# Designing an antibody for an acidic patch on a DUF2470 protein

How does an antibody grip a surface crowded with carboxylates? These groups favor water, so burying them calls for compensating charges or hydrogen bonds, while the hydrophobic side chains beside them need nonpolar partners. This site on a DUF2470 domain-containing protein from a Gammaproteobacteria bacterium poses both problems.

Target: MKKLSEDDKDGIIEHMNSDHPDAVLLYLRHYAKLPLSESGVIVDVEENEIKVKATIRNKNSGELKNAMVVIPLIRRVETIKEAEHVMVEMFLAAKKALEV

Starting antibody Fv: VH: QVQLVQSGAEVKKPGASVKVSCKASGYISTFKTLSWVRQAPGQGIEWMGWINPNSGETNYAQKVQGRVTMTTDRSTSTAYMDLRSLRSDDTAVYYCARQLRIYDETTGRLIYGMVWGQGTTVTVSS VL: DVVMTQSPLSLPVTLGQPASISCRSSQSLLKSYGINLLNWFQQRPGQSPRRLIYKASNRASGVPDRFSGSGSGTDFTLKISRVEAEDVGFYYCMQSLDGTWTFGGGTKVEIK

The two are predicted to dock like this:
Amino acid sequence: MKKLSEDDKDGIIEHMNSDHPDAVLLYLRHYAKLPLSESGVIVDVEENEIKVKATIRNKNSGELKNAMVVIPLIRRVETIKEAEHVMVEMFLAAKKALEV
Amino acid sequence: QVQLVQSGAEVKKPGASVKVSCKASGYISTFKTLSWVRQAPGQGIEWMGWINPNSGETNYAQKVQGRVTMTTDRSTSTAYMDLRSLRSDDTAVYYCARQLRIYDETTGRLIYGMVWGQGTTVTVSS
Amino acid sequence: DVVMTQSPLSLPVTLGQPASISCRSSQSLLKSYGINLLNWFQQRPGQSPRRLIYKASNRASGVPDRFSGSGSGTDFTLKISRVEAEDVGFYYCMQSLDGTWTFGGGTKVEIK
Repeated sequence: MKKLSEDDKDGIIEHMNSDHPDAVLLYLRHYAKLPLSESGVIVDVEENEIKVKATIRNKNSGELKNAMVVIPLIRRVETIKEAEHVMVEMFLAAKKALEV
Repeated sequence: QVQLVQSGAEVKKPGASVKVSCKASGYISTFKTLSWVRQAPGQGIEWMGWINPNSGETNYAQKVQGRVTMTTDRSTSTAYMDLRSLRSDDTAVYYCARQLRIYDETTGRLIYGMVWGQGTTVTVSS
Repeated sequence: DVVMTQSPLSLPVTLGQPASISCRSSQSLLKSYGINLLNWFQQRPGQSPRRLIYKASNRASGVPDRFSGSGSGTDFTLKISRVEAEDVGFYYCMQSLDGTWTFGGGTKVEIK
């Protein structure tokens, strides 16, 4: 079965964190149901999920807290091209759902 | 810091097996595959294979396919490389190595690195 | 299978002078996002290898800025701008296309 190499995962991570931090934030707000997320950094990509270090504001205290968040992908990806397609699809769906 | 600490030197006879361990210590989040390589005396570096410690999936170099088994024990953060049917040309220093992707809490950025074990000398002689 | 060819095999150098090592791959190492999956390692006598350069041109943490990598596709170069005595040892390129590793044959750097 074809799989992402560790270098493929690094490439996806760097691309998303550098060029699409807005998408990462929407994944946190929509798929992880964390509306008070202020930022996120993808730290791992697997074929079925991503792991994000999220910065989340506490509603009551206003303090920022870091948390590790696992976000399932809507389908398995085995190549960089597949990962790009899925992540764009998830971004657009999250934008629509959050009306942004 | 992440360190990889390998088991001690081994002296074996032809036909025997050797099992080298590689224990990770320190911060190890976001580890994926661990690779094994070897280096015969006075020679270059030869890749032997990798193991994904999460899934147990392995990929072995063709030269050692059928003689090598790589395993992990997640509870002890230890990987193992078992090489069977030893020959004199298996005499080498064996290294484990792993690429790192570490989130730096201070900067909010990822640090990319690689760590190597100290090496395990395996000598195969009659 | 990817074949990695280094030249020269032996490189006697003068302290303070530049040095250059070439690595050629039998197939392109260029992947998505413009990333070349080529690494450079230094192995000092009696030590484990140490990564100097990843993704063809990125210096690893703690590596002096006198080391630089360049190249794309199939042809890559490691440069040492001013050789120091501690740079003696073996240097290897390594491809990691598809997650498997292939090392070049190595280049021995020694002081004239």

HC and LC mark the antibody's heavy and light chains, and residues without either label belong to the target. Numbering is sequential along each chain. All structures are computed, and computation rather than measurement decides whether a swap strengthens, weakens or maintains binding. Each step starts from the running best, which changes only when swaps are carried forward.

## Step 1: LC S to T at position 32, L to I at 37, D to L at 98

Problem: LC S32 rests on I80, LC L37 meets D7, and LC D98 grazes S5. Do more nonpolar or differently branched side chains suit them?

Solution: The variant is predicted to bind worse. The I80 and D7 packing survives, but HC Q99 loses its hydrogen bond to D7, perhaps through a small shift in fit.

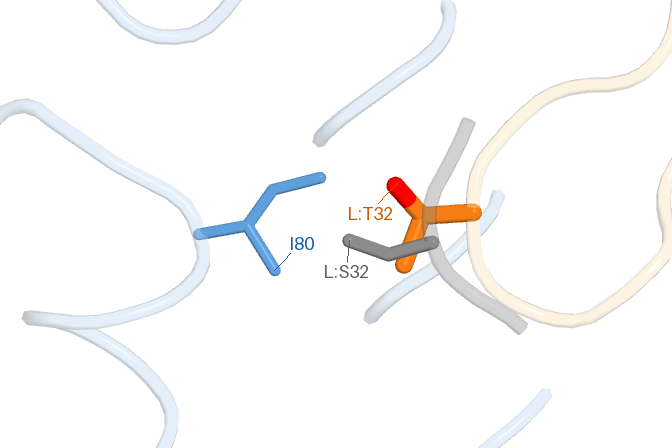
LC S to T at position 32 beside I80, with the old side chain gray, the new orange and the target blue. Throughout, dashed lines are the polar contacts of just the one model drawn; the text follows the consensus of the predictions, so the two can differ.

## Step 2: HC Y to F at position 103, E to N at 105; LC Y to V at 33

Problem: HC Y103 covers V41, V43 and K53, while HC E105 pairs with K53 and bonds to N66. LC Y33 touches G11, I12, H15 and I80 and hydrogen-bonds to E84. Can they be trimmed?

Solution: This design underperforms badly in silico. HC F103 retains only V41, and the other replacements scarcely reach the target. Lost packing and polar contacts probably both matter.

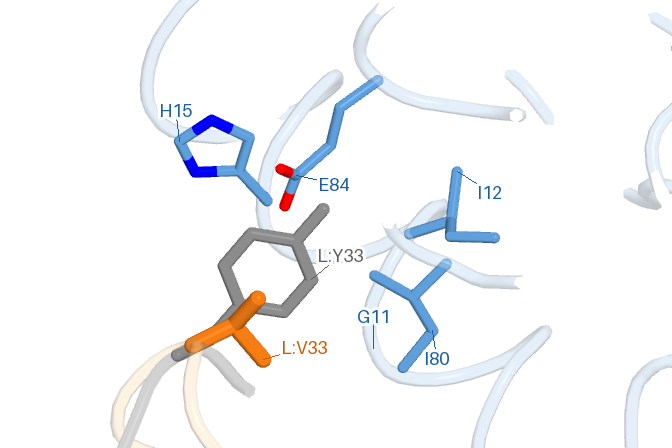
LC Y to V at position 33, with G11, I12, H15, I80 and E84.

## Step 3: HC R to K at position 101, Y to W at 112; LC S to R at 32

Problem: HC R101 forms salt bridges with E6, D10 and D44, HC Y112 contacts D10 and E14, and LC S32 touches I80. Can these substitutes serve?

Solution: Binding is far less likely, by the model, and no reliable complex emerges. Lysine may be unable to reproduce arginine's broad hydrogen bonding, though that swap is not isolated.

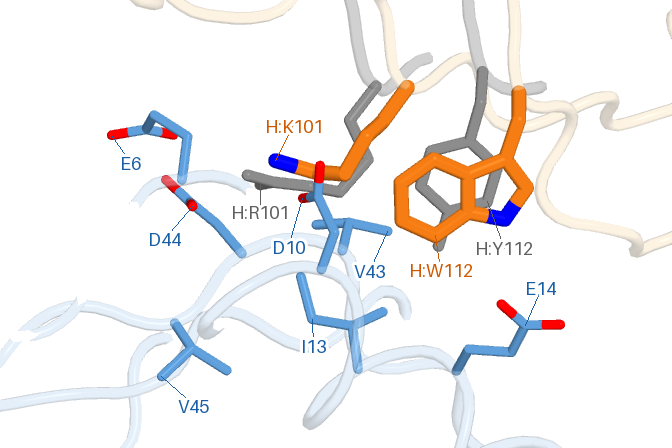
HC R to K at position 101 and Y to W at 112, near E6, D10, E14 and D44.

## Step 4: HC Y to I at position 112; LC L to R at 37

Problem: HC Y112 lies against D10 and E14, and LC L37 against D7. What does removing a ring and adding a charge do?

Solution: The pair is expected to hurt considerably. LC R37 gains a salt bridge to D7, but HC I112 only brushes the target. Hydrogen bonds to E6, D7 and V43 vanish elsewhere, plausibly outweighing the gain.

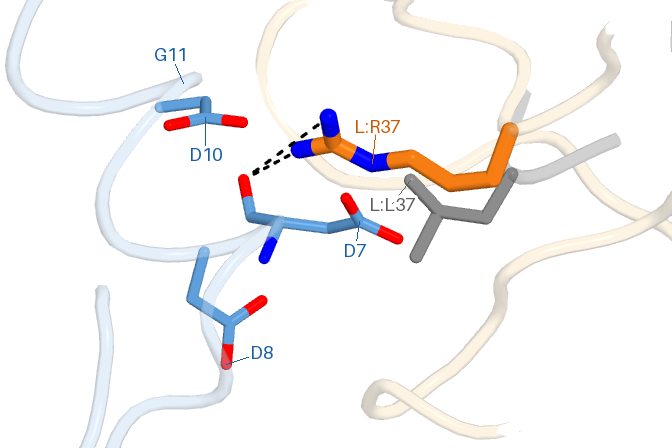
LC L to R at position 37, near D7 and D8.

## Step 5: HC I to T at position 28, K to R at 32, Y to L at 112

Problem: HC I28 has no stable contact, HC K32 leans on E6, and HC Y112 meets D10 and E14. How does this combination fare?

Solution: It is predicted to impair binding. HC R32 bridges E6 and D10, and HC L112 keeps D10. The same hydrogen bonds disappear as in step 4, a possible cause.

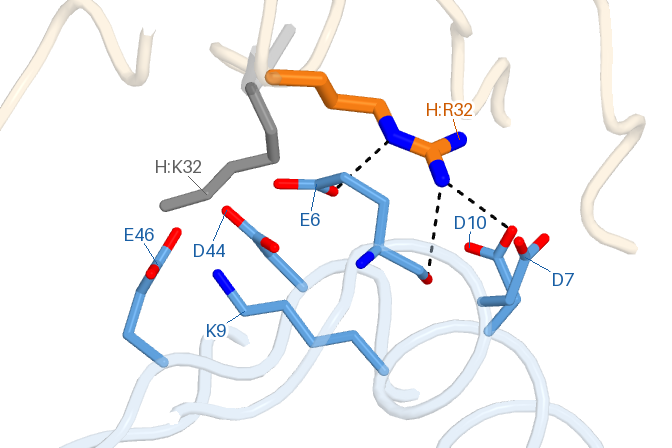
HC K to R at position 32, near E6 and D10.

## Step 6: HC Q to H at position 99, Y to L at 112

Problem: HC Q99 hydrogen-bonds to D7, and HC Y112 to E14. What if one gains a ring and the other loses one?

Solution: The design is predicted to bind better and becomes the running best. HC H99 keeps the bond while packing against E6 and D7, HC L112 touches D10, and HC K32 gains a salt bridge to D44. Since the leucine also appears in step 5, the accompanying swaps seem to matter.

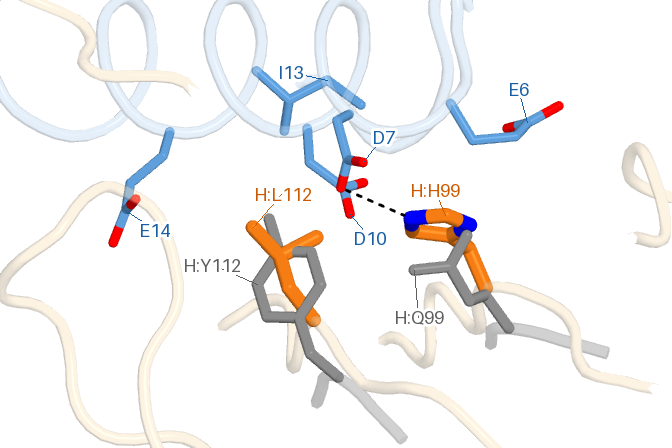
HC Q to H at position 99 and Y to L at 112, with E6, D7, D10 and E14.

## Step 7: HC H to Q at position 99, G to D at 108

Problem: HC H99 engages E6 and D7, while HC G108 skims V41. Does glutamine work alongside a new acid?

Solution: The result is predicted to bind much worse. Both new residues make only marginal contact, and HC E105 releases K53 and N66, apparently without adequate replacement.

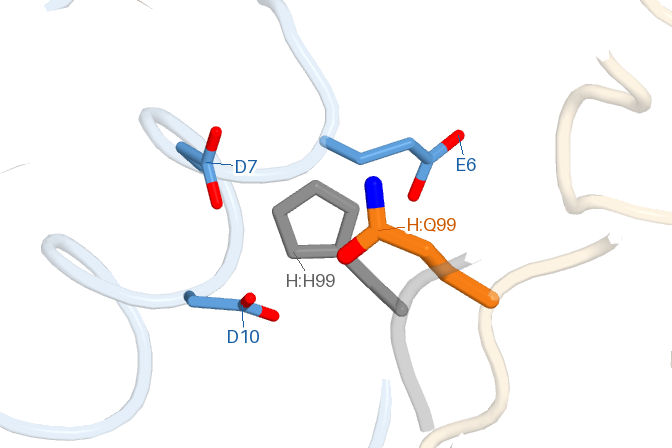
HC H to Q at position 99, with E6, D7 and D10.

## Step 8: HC F to V at position 31; LC D to Q at 98

Problem: Neither old residue holds a steady contact. Does replacing them matter?

Solution: Predicted binding is about the same, and the running best stays. Neither replacement engages the target, which probably explains the tolerance.

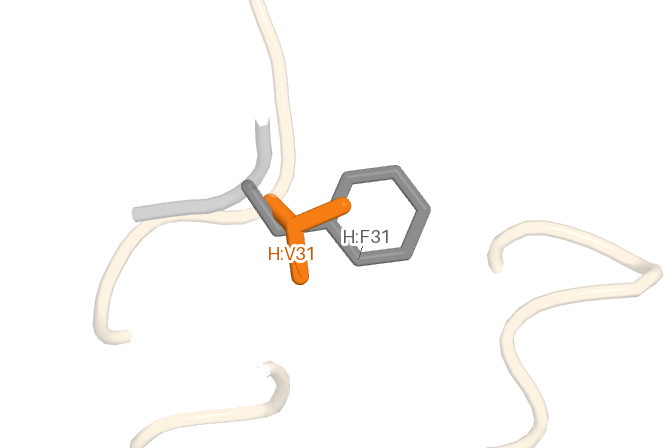
HC F to V at position 31, with no target residue close enough to draw.

## Step 9: HC R to Y at position 101; LC S to N at 32, Y to L at 33

Problem: HC R101 bridges E6, D10 and D44, while LC S32 and LC Y33 both contact I80 and E84. Will an uncharged set do?

Solution: It is far less likely to bind, by the model, which finds no convincing placement. Removing a positive charge from among acids is a plausible contributor.

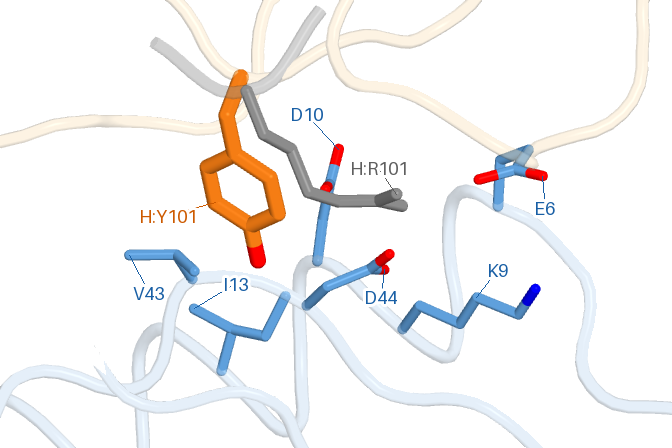
HC R to Y at position 101, overlaid on the earlier pose near E6, D10 and D44.

## Step 10: LC S to M at position 32, Y to K at 33

Problem: LC S32 contacts I80, K81 and E84, and LC Y33 covers I12, H15, I80 and E84. Do long, flexible side chains fit here?

Solution: They underperform in silico. LC M32 keeps only I80, and LC K33 finds no lasting partner, suggesting that charge cannot replace the ring's packing.

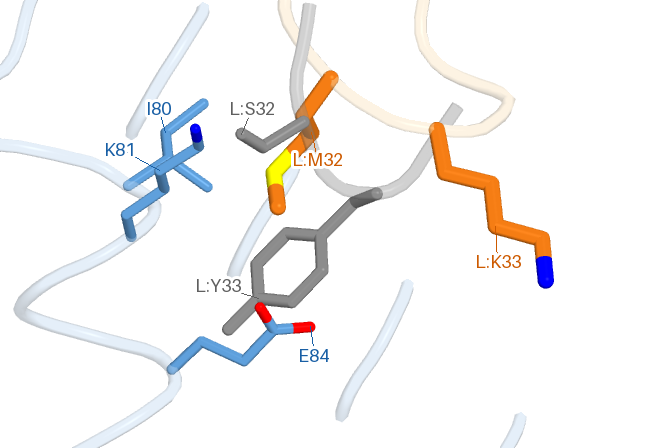
LC S to M at position 32 and Y to K at 33, near I80, K81 and E84, with the old binder overlaid on the new pose.

## Step 11: HC F to V at position 31, G to D at 108, L to V at 110

Problem: HC F31 lacks a steady partner, HC G108 skims V41, and HC L110 rests on V43. What do valines and an acid bring?

Solution: They are predicted to improve binding and are carried forward. HC D108 takes over the K53 salt bridge from HC E105, and HC V110 touches both V41 and V43. The aspartate makes no such bridge in step 7, so its surroundings probably matter.

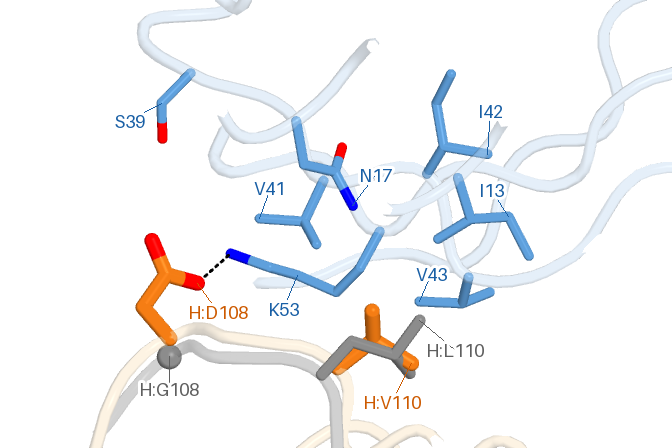
HC L to V at position 110 and G to D at 108, with V41, V43 and K53.

## Step 12: HC K to T at position 32, Y to D at 103

Problem: HC K32 now pairs with D44 and E46, and HC Y103 hydrogen-bonds to K53. Is there room for a more negative binder?

Solution: These swaps are expected to hurt severely, and no dependable complex results. Lost salt bridges and repulsion from the acidic surface are reasonable suspects.

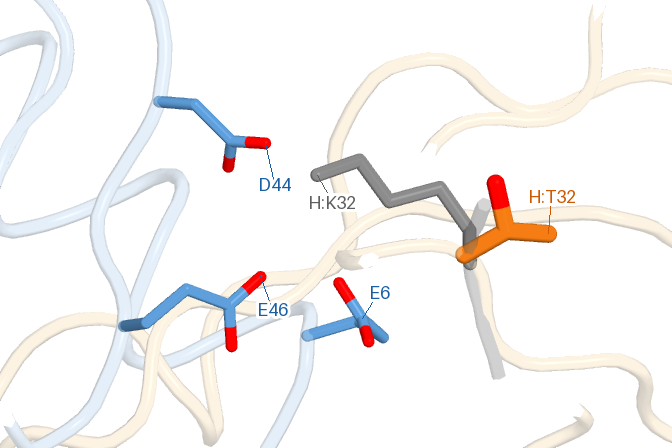
HC K to T at position 32, overlaid on the earlier pose near E6, D44 and E46.

## Step 13: HC E to D at position 57, V to P at 110; LC S to I at 96

Problem: HC E57 pairs with K3, HC V110 covers V41 and V43, and LC S96 hydrogen-bonds to D7. How adaptable are these contacts?

Solution: Predicted binding falls sharply. HC D57 loses K3, perhaps for lack of reach, HC P110 keeps only V43, and LC I96 has no hydroxyl to offer D7.

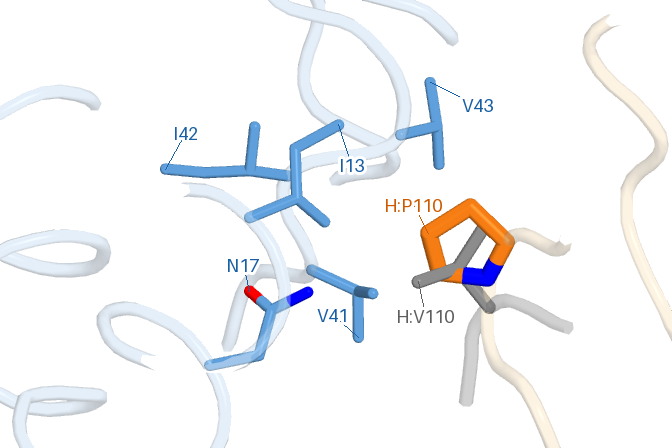
HC V to P at position 110, near V41 and V43.

## Step 14: HC P to L at position 53, H to Q at 99, R to K at 109

Problem: HC P53 has no stable contact, HC H99 meets E6 and D7, and HC R109 grazes V41. What happens when all three change?

Solution: The variant outperforms the running best in silico and replaces it. HC Q99 bonds to D7, while the other new residues make no steady contact. New hydrogen bonds from HC T30 to the V43 backbone and from the HC K32 backbone to E6 suggest an indirect benefit.

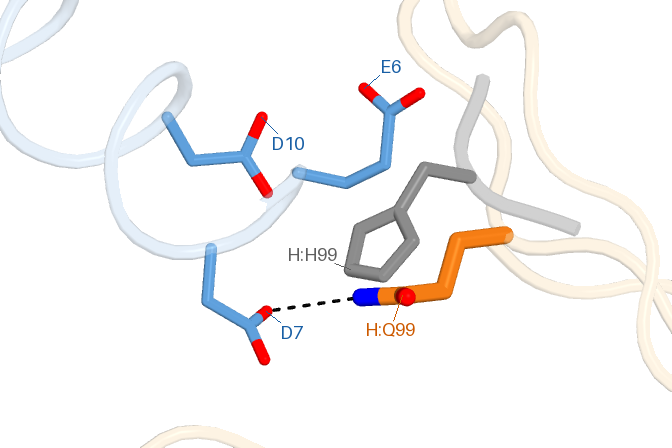
HC H to Q at position 99, beside E6, D7 and D10.

## Step 15: HC T to R at position 33, Q to K at 99

Problem: HC T33 holds E6 through its backbone, and HC Q99 bonds to D7. Does extra positive charge pay?

Solution: Modelled binding is essentially unchanged, so neither swap is kept. HC K99 bridges D7 and D10, and HC R33 retains E6 while bonding to the L4 backbone. The cost of stripping water from these charges may cancel the gains.

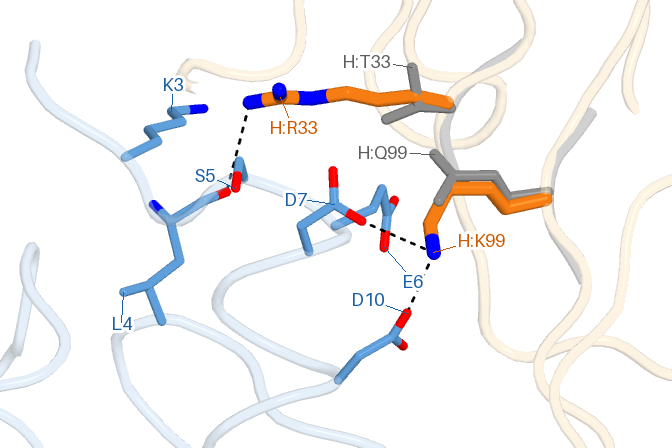
HC T to R at position 33 and Q to K at 99, with L4, E6, D7 and D10.

## Step 16: HC T to Y at position 33, V to L at 110; LC K to G at 31

Problem: HC T33 holds E6, HC V110 now touches I13 and V43, and LC K31 pairs with D8. Can bulk be redistributed?

Solution: The set is predicted to impair binding greatly. HC Y33 loses the backbone bond, HC L110 keeps only V43, and the D8 bridge disappears. Each loss could contribute.

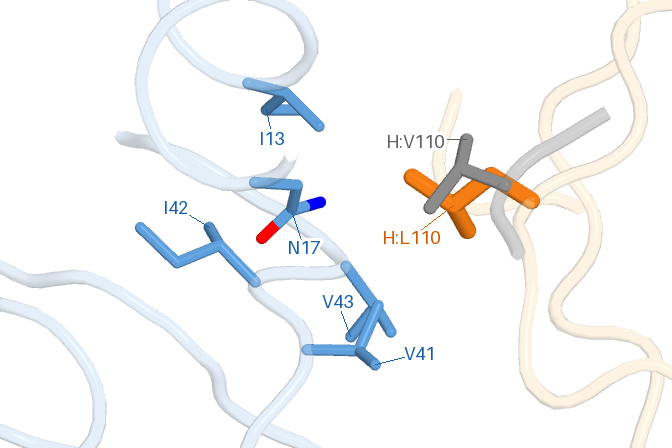
HC V to L at position 110, near I13 and V43.

## Step 17: HC R to L at position 101; LC S to G at 32, G to D at 99

Problem: HC R101 touches I13 besides its acidic partners, LC S32 meets I80, and LC G99 brushes S5. Can nonpolar packing stand in for arginine's charge?

Solution: Binding becomes much less likely, by the model, with no trustworthy arrangement. Leucine cannot form salt bridges, which probably contributes.

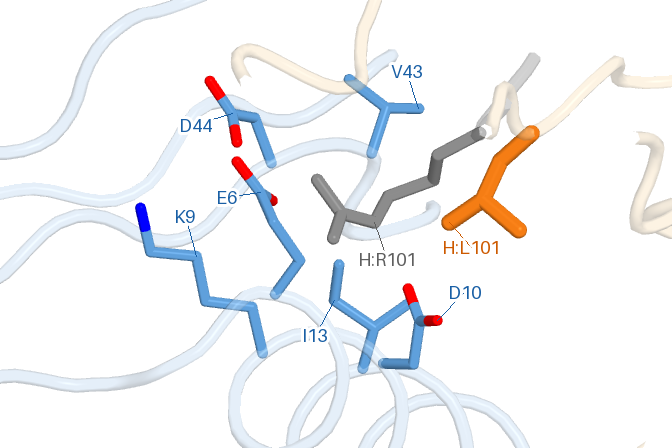
HC R to L at position 101, overlaid on the earlier pose near E6, D10, I13 and D44.

## The overall best

The step 14 design is predicted to bind far better than the start. Its swaps are all in HC: F to V at position 31, P to L at 53, G to D at 108, R to K at 109, L to V at 110 and Y to L at 112.

Final design: VH: QVQLVQSGAEVKKPGASVKVSCKASGYISTVKTLSWVRQAPGQGIEWMGWINLNSGETNYAQKVQGRVTMTTDRSTSTAYMDLRSLRSDDTAVYYCARQLRIYDETTDKVILGMVWGQGTTVTVSS VL: DVVMTQSPLSLPVTLGQPASISCRSSQSLLKSYGINLLNWFQQRPGQSPRRLIYKASNRASGVPDRFSGSGSGTDFTLKISRVEAEDVGFYYCMQSLDGTWTFGGGTKVEIK

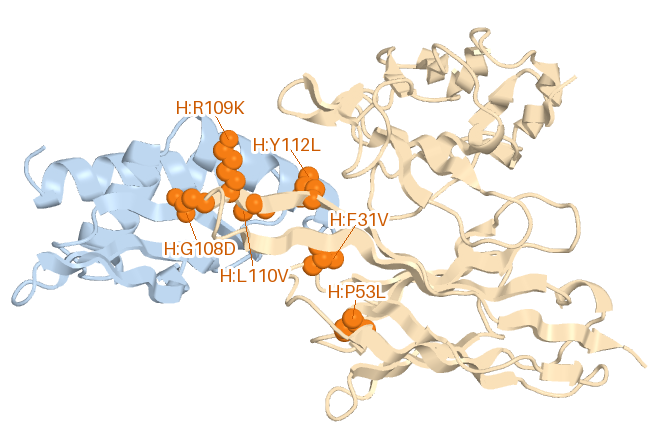
The final complex, with the target pale blue, the binder pale orange and changed side chains as orange spheres.

## What this target wants

The predictions favor well-placed charges: HC R101 among E6, D10 and D44, HC K32 beside D44 and E46, and LC K31 at D8, with the acids HC E57 and HC D108 answering K3 and K53. They also favor hydrogen-bond donors for D7 at HC 99 and LC 96, a compact hydrophobe at HC 110 against I13 and V43, and tyrosines at HC 103 and LC 33 for broad packing.

They argue against shrinking those tyrosines, giving up the backbone bond from HC T33 to E6, or assuming that extra salt bridges help. Every variant lacking HC R101 loses a reliable predicted complex, although other swaps always accompany that loss.